The site on this cytidyltransferase-like domain-containing protein from Alphaproteobacteria posed a problem of mixed chemistry. Methionines and aromatic rings lay among charged side chains and loops with exposed backbone, so a binder had to cover nonpolar surface while accommodating the polar groups beside it. The starting design, a 63-residue minibinder, approached it with two helices. All structures and binding effects described here were computational estimates and would require experimental confirmation.

Target sequence: MGKDVEVGQPAGTMEQDVPHAPKATSTFPANSQLWEIFLMHKHGLAVMRCQPFHVGHNRIIARMLDECEHVTIVIGSIQERGTARNPFSYTVRKKMIQNVWRNHPRYGDIRIMGLQDINNPGEWAQYVIDFVNENSSFPDKVDAYYCGSDYDGHWFRSQKISLELVNRVDLEHPFVSASMVREMLTYNDPRWKDFVPEENHPLIEQERTKQADGII

Starting binder sequence: MTQEQLYKLFKKDAEEMLEEVKKSGDKSFEDSIKEEIRKRVENNMKLLGFTEEEIKELLKIFD

Predicted structure:
């Protein structure tokens, strides 16, 4: 039975900052043709719980597409649903990402996968990378991990891949907390809509109604 | 949500994260992550309109 890995699970949060902005003149030139030729990474990985998917998670994906030829998003804790901490099923969380990206020209470069927790946080990073390398169908192995916090990235620091911190906390790039969004939903505070992509507002309202009415 | 409810949420979340980090048994990891959590809590409280006094009081949990 998979358990939540209380330490080492991504918080599902992200910052908008670019932790090491490529110089326009040194590593990644500014125009899209050069990005196609000189992308920093072949295969970027991020792990997210997405309870719910929020604008912070989406900023990570957007940056990965700017810097990676291919992108894999692993949704964690897929065994969890229907609780206060994990209200949404894996299927619903995958749809939250798809609603934002399925019509984007780069959608073919994105894979969305799910993993359940394991009992050993020290093995988590290797487990995730091995799973993705075996199952993504992309030609290159994972060579970068994208994280929304140093805590998230810590679990991947022993792997022989690049670590890219997407968010830095400052007043211009707010840190979005999935727990804050969940509490706003619980209290019917409409500010949750400021933190969730617009494409998912109807989906979240539908799922809240099912849970409130006891309809599964 | 009221400011009081948000304050309690941020405090609870921060305390839970601190407890999980202590369970790791890695002191150098613990010290590094405490500063990250402190900054995240501070930023969220500022964005939601808490006073500097309220922020300082909550952040004492990191001392």
């Amino acid at each position: 039975m998979g358990k939540d890995v209380e330490v080492g699970q991504p918080a599902g949060t992200m910052e908008q900052d670019v932790p090491h902005a490529p110089k326009a003149t040194s590593t990644f030139p500014a125009n899209s043709q050069l990005w196609e030729i000189f992308l920093m990474h072949k295969h970027g990985l991020a792990v997210m719980r997405c309870q719910p998917f929020h604008v912070g998670h989406n900023r990570i994906i957007a940056r990965m597409l700017d810097e990676c030829e291919h992108v894999t998003i692993v949704i964690g804790s897929i065994q969890e649903r229907g609780t206060a901490r994990n209200p949404f099923s894996y299927t619903v969380r995958k749809k939250m990402i798809q609603n934002v990206w399925r019509n984007h020209p780069r959608y073919g470069d994105i894979r969305i996968m799910g993993l359940q927790d394991i009992n050993n946080p020290g093995e988590w990073a290797q487990y995730v990378i091995d799973f993705v390398n075996e199952n993504s169908s992309f030609p290159d192995k994972v060579d970068a991990y994208y994280c929304g916090s140093d805590y998230d990235g810590h679990w991947f620091r022993s792997q022989k891949i690049s670590l890219e911190l997407v968010n830095r906390v400052d007043l211009e790039h707010p840190f979005v907390s999935a727990s804050m969004v969940r509490e706003m939903l619980t209290y019917n505070d409409p500010r949750w809509k400021d933190f969730v992509p617009e494409e998912n507002h109807p989906l979240i309202e539908q799922e809240r109604t099912k849970q409130a009415d006891g309809i599964i | 949500m009221t400011q009081e409810q948000l304050y309690k949420l941020f405090k609870k979340d921060a305390e839970e994260m601190l407890e999980e980090v202590k369970k790791s048994g890695d002191k150098s990891f613990e010290d590094s992550i405490k500063e990250e959590i402190r900054k995240r809590v501070e930023n969220n409280m500022k964005l939601l309109g808490f006073t500097e006094e309220e922020i300082k009081e909550l952040l004492k949990i990191f001392d």

Each candidate was compared with the parent sequence, the best design up to that point. Mutations always refer to the binder.

## Candidate 1: L6F

L6F was predicted to improve binding greatly. On the first helix, leucine had only grazed the target's R191, whereas phenylalanine packed against both R191 and M184. The ring probably reached a surface that leucine could not, and methionine and arginine both pair well with aromatic faces. The mutation was carried forward.

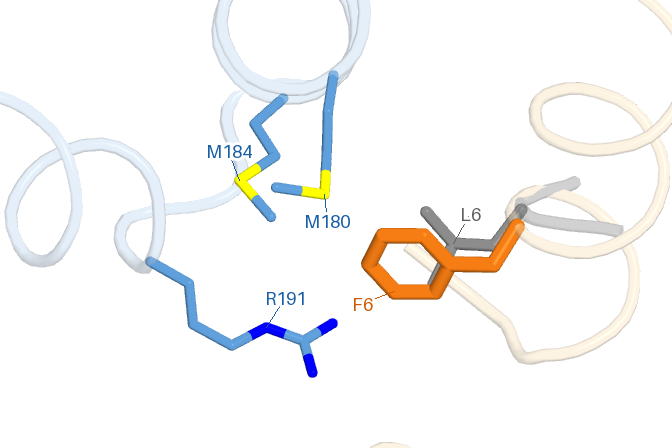
L6F beside target M180, M184 and R191, with the old side chain gray, the new one orange and target residues blue. Only one of the repeated predictions is pictured each time, with dashes for its possible hydrogen bonds; the text counts only contacts that most of the models share.

## Candidate 2: D13S and F29I

For the variant combining D13S and F29I, predicted binding deteriorated sharply. In the parent, D13 hydrogen-bonded to target S179, and F29 lay against target Y151 and H154. The variant had no reliable pose, so neither mutation could be singled out, and both were dropped.

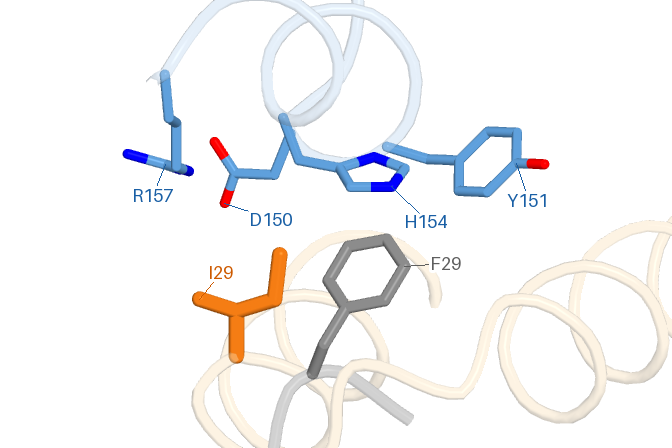
F29I with target D150, Y151, H154 and R157.

## Candidate 3: E36K

E36K seemed to hurt modelled binding severely. On the second helix, glutamate had packed against target S149 and D150 and hydrogen-bonded to the D150 backbone, despite the neighbouring negative charge. Lysine might have appeared complementary, but no credible complex emerged. The backbone bond, which lysine cannot accept, may have outweighed the repulsion.

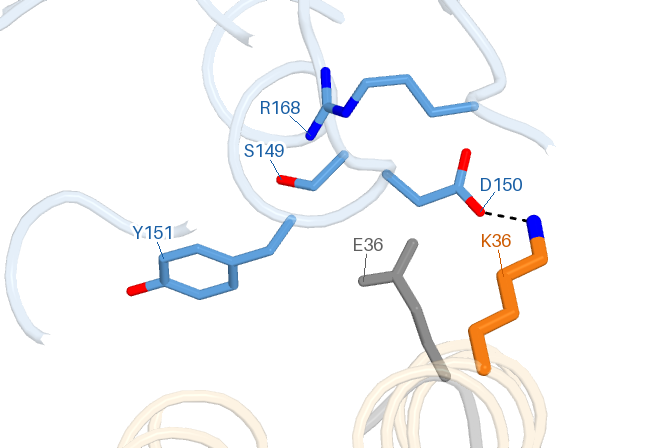
E36K with target S149, D150, Y151 and R168.

## Candidate 4: N43H

With N43H, predicted binding came out stronger than for the parent sequence. Histidine kept asparagine's hydrogen bond to the backbone of target D170, added another to that of H173, and packed against L171, H173 and P174. A polar ring apparently suited this loop, enough to offset losses elsewhere, including a salt bridge from binder D26 to target R157. N43H joined L6F in the parent.

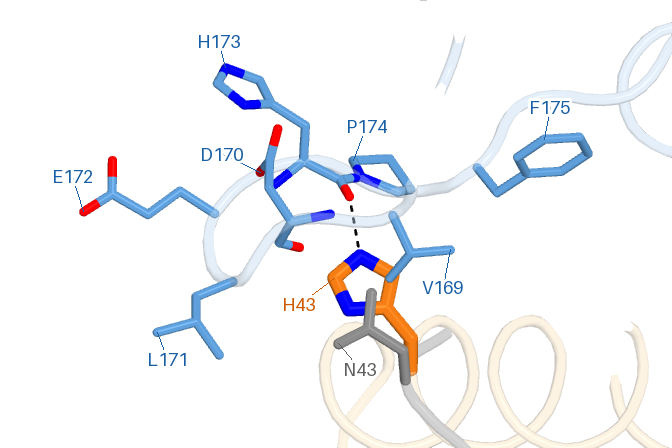
N43H along the target segment from V169 to F175.

## Candidate 5: D13N

D13N was flagged as a large predicted loss of affinity. Aspartate had hydrogen-bonded to target S179, and its amide counterpart left the binder without a dependable pose. Since the two are similar in size, the carboxylate itself probably mattered.

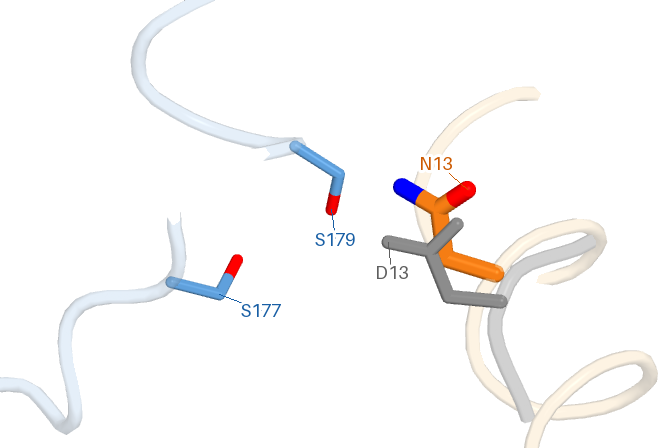
D13N, laid onto the earlier design's pose, with target S177 and S179.

## Candidate 6: L9V and E36D

The computed effect of L9V with E36D was strongly negative. Valine retained leucine's contact with target E183 but lost M180. Aspartate gave up glutamate's packing and backbone bond while remaining near the like charge of target D150, and binder H43 lost both backbone bonds. Either shortening could have been responsible, and neither was kept.

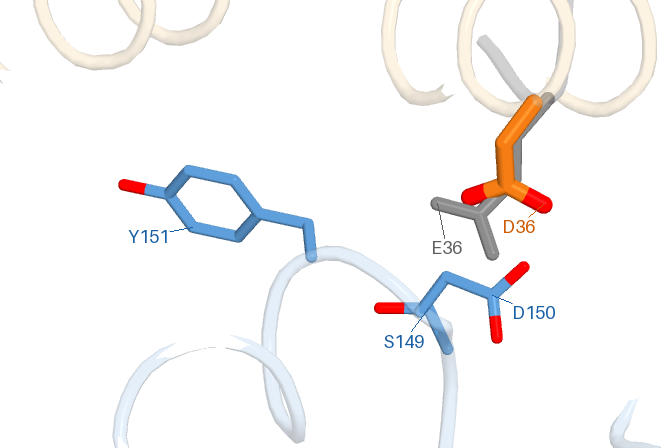
E36D with target S149, D150 and Y151.

## Candidate 7: F10H

F10H was expected to compromise binding badly. Histidine touched target M180, as phenylalanine had, but the pose shifted and the binder lost contacts with target E183 and Y187. A smaller, more polar ring was probably a poorer partner for methionine.

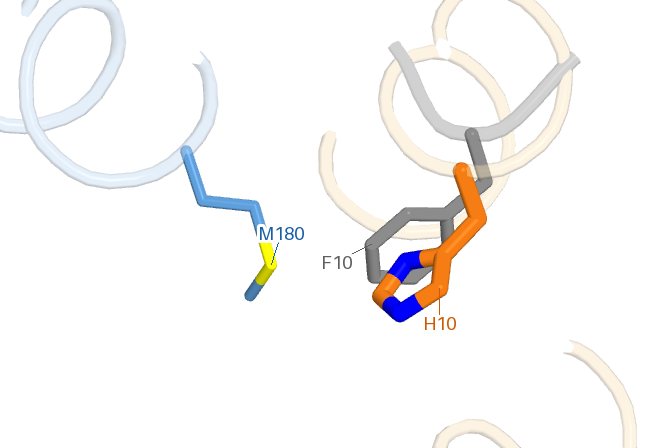
F10H with target M180.

## Candidate 8: F6L and E20D

For the F6L and E20D variant, predicted binding fell steeply. Leucine lost target M184 and scarcely reached R191, while either acid at position 20 only brushed target Y151. The pose also moved. Candidate 1 pointed to the reversion as the likelier cause, although E20D was not tested alone.

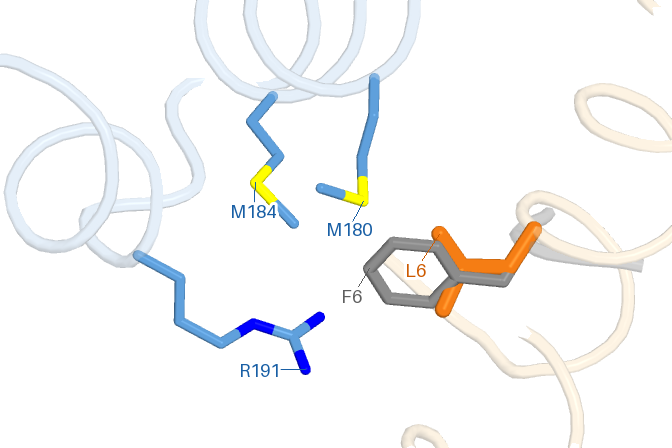
F6L with target M180, M184 and R191.

## Candidate 9: F10W and L47W

Together, F10W and L47W seemed to help modelled binding. W10 preserved the contact with target M180, and W47 added target F195 to the H173 and P174 that leucine had covered. The broad indoles plausibly buried more nonpolar surface, but their contributions could not be separated. Both entered the parent sequence.

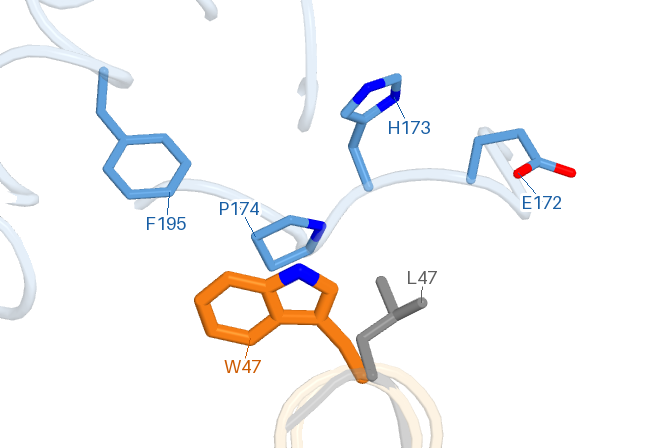
L47W, with the old binder laid onto the new pose, beside target E172, H173, P174 and F195.

## Candidate 10: L9F and R40K

With L9F and R40K, predicted binding came out far weaker than for the parent. F9 added target S179 to leucine's M180 and E183 contacts. K40 still lay against target F175 but lacked arginine's hydrogen bond to the G148 backbone, and the pose shifted. This pair alone could not distinguish crowding from the missing bond.

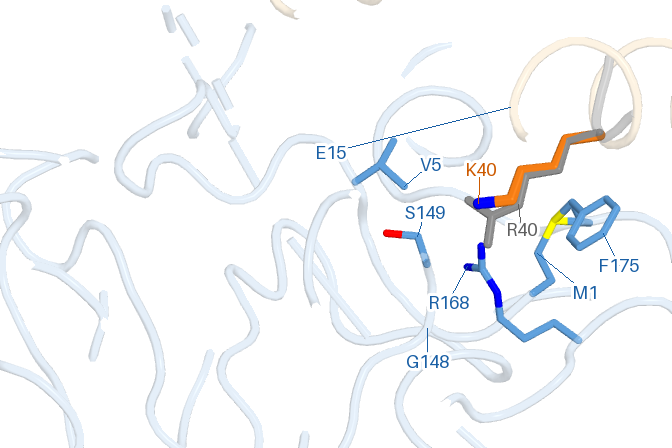
R40K with target M1, V5, E15, G148, S149, R168 and F175.

## Candidate 11: L9E

L9E carried a large predicted loss of affinity. Glutamate surrendered leucine's packing on target M180 and placed a negative charge beside target E183. Repulsion and reduced hydrophobic contact probably both contributed.

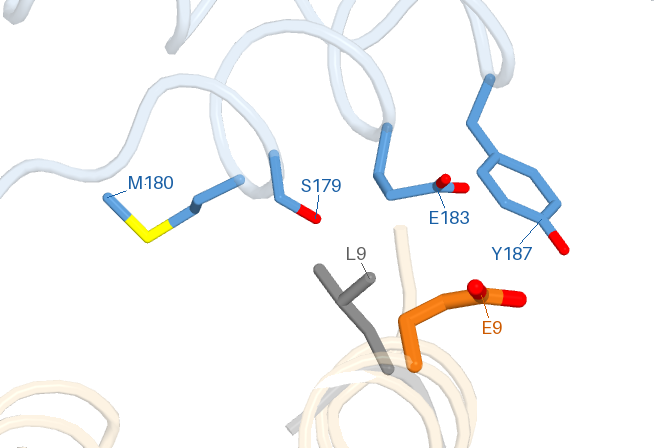
L9E with target S179, M180, E183 and Y187.

## Candidate 12: S32I

The computed effect of S32I was neutral. Serine had made no consistent target contact, whereas isoleucine packed against target D150. A hydrocarbon presumably gained little from an acidic neighbour, and the parent kept serine.

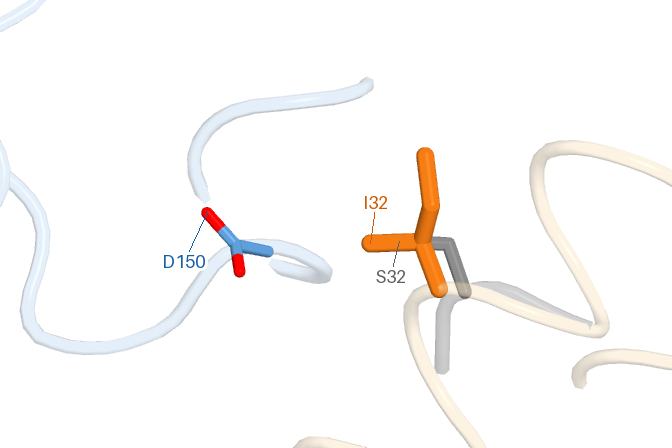
S32I with target D150.

## Candidate 13: L9F and S32I

Combining L9F with S32I was expected to impair binding greatly. F9 again reached target S179 as well as M180 and E183, while I32 hardly met target D150. Because S32I alone had been neutral, suspicion fell on phenylalanine.

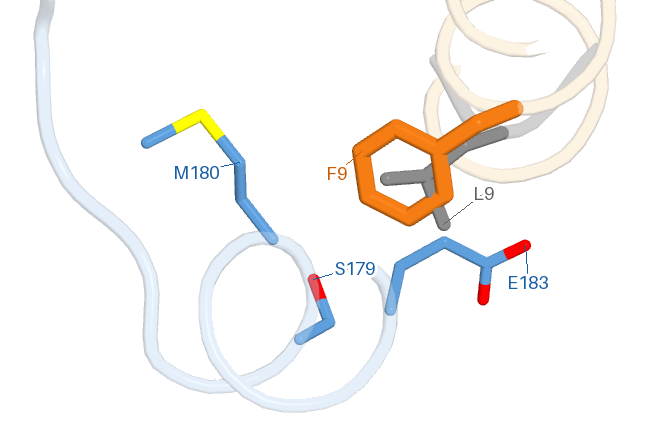
L9F with target S179, M180 and E183.

## Candidate 14: D13N

For D13N, now in the parent containing both tryptophans, predicted binding deteriorated. This time asparagine held the hydrogen bond to target S179, but other contacts lapsed, including that of binder W10 with target M180. A neutral amide may have made a weaker anchor than the carboxylate.

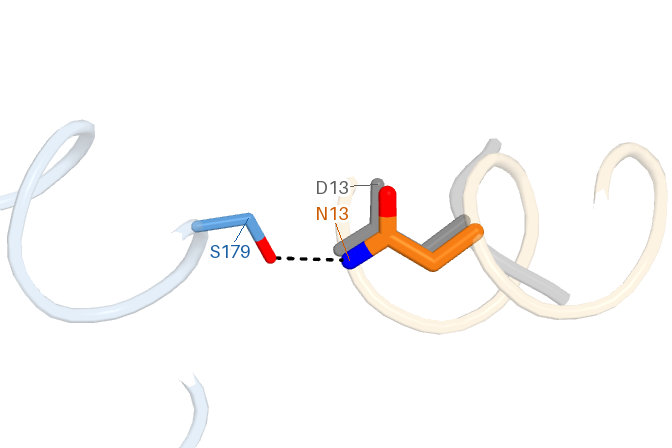
D13N with target S179.

## Candidate 15: M17L

M17L seemed not to matter for modelled binding. Leucine kept methionine's packing on target Y151 but lost target V5, suggesting that the latter contact contributed little. Methionine was retained.

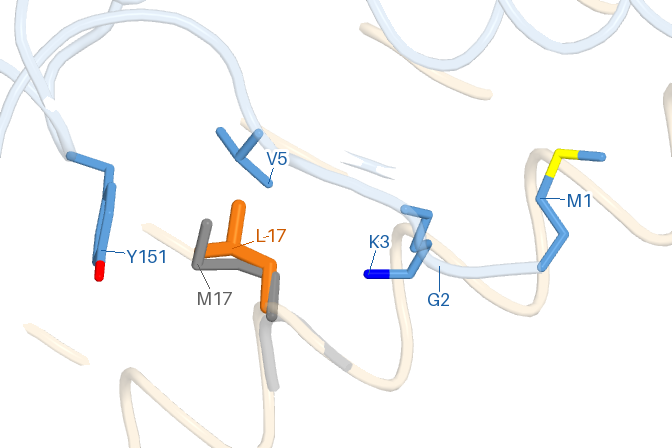
M17L with target M1, G2, K3, V5 and Y151.

## Candidate 16: L9F

With L9F alone, predicted binding came out much weaker than for the parent. The ring again added target S179, while binder H43 lost target L171 and binder N44 lost target P174. Its bulk may have disturbed the seating of the binder. This mutation was enough to account for the losses in candidates 10 and 13, leaving the cost of R40K unknown.

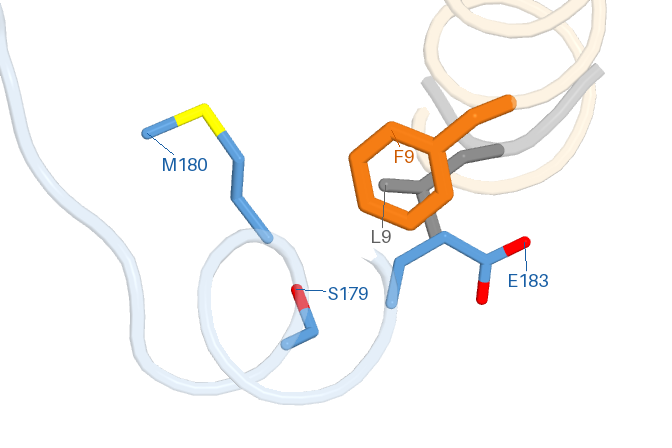
L9F as a single mutation, with target S179, M180 and E183.

## Candidate 17: F6I

F6I was flagged as a major predicted loss of affinity. Like leucine, isoleucine missed target M184 and made only glancing contact with R191. Hydrophobicity evidently did not suffice without the reach of the ring.

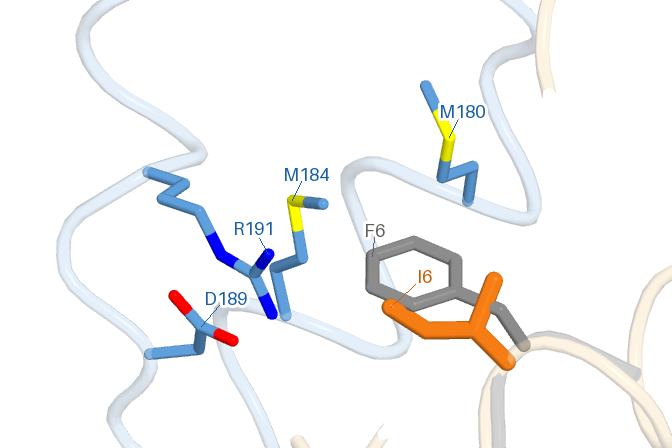
F6I with target M180, M184, D189 and R191.

## Candidate 18: F29L

The computed effect of F29L was neutral. Leucine remained against target H154 while losing Y151, so an aromatic ring appeared dispensable here. The parent was left unchanged.

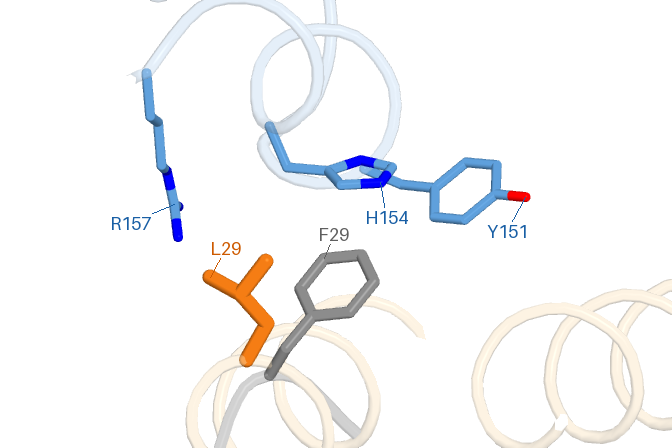
F29L with target Y151, H154 and R157.

## Requirements of the site

The best design overall was candidate 9, carrying L6F, F10W, N43H and L47W. It was predicted to bind far better than the starting design, with a confidently modelled interface.

Final binder sequence: MTQEQFYKLWKKDAEEMLEEVKKSGDKSFEDSIKEEIRKRVEHNMKWLGFTEEEIKELLKIFD

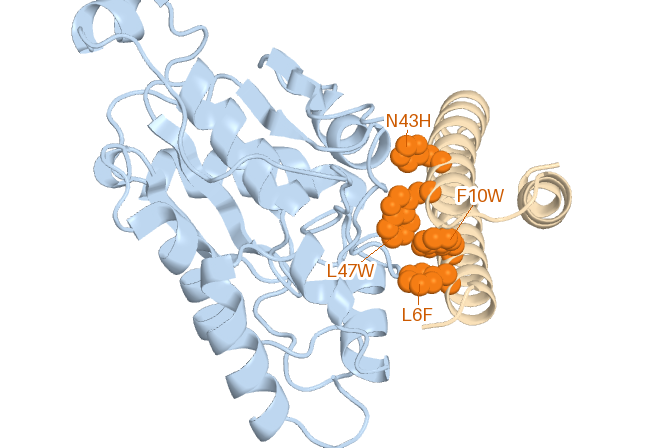
The final complex, with the target pale blue, the binder pale orange and side chains differing from the start as orange spheres.

On the binder's first helix, the predictions favored phenylalanine at position 6 against target M184 and R191, leucine at 9 against M180 and E183, a large hydrophobic ring at 10 against M180, and aspartate at 13 bonded to S179. On the second, they favored glutamate at 36 for the backbone of target D150, histidine at 43 for the D170 and H173 backbone, and tryptophan at 47, tested only alongside W10, against H173, P174 and F195. Binder positions 17, 29 and 32 each tolerated an aliphatic replacement without benefit.

The predictions disfavored leucine or isoleucine at 6, added bulk or negative charge at 9, histidine at 10, loss of the carboxylate at 13, and lysine at 36. Neither an extra contact nor an apparently complementary charge guaranteed a predicted gain, and the favored side chains were those that matched the available space and met the target's backbone or hydroxyl groups with suitable hydrogen-bonding partners.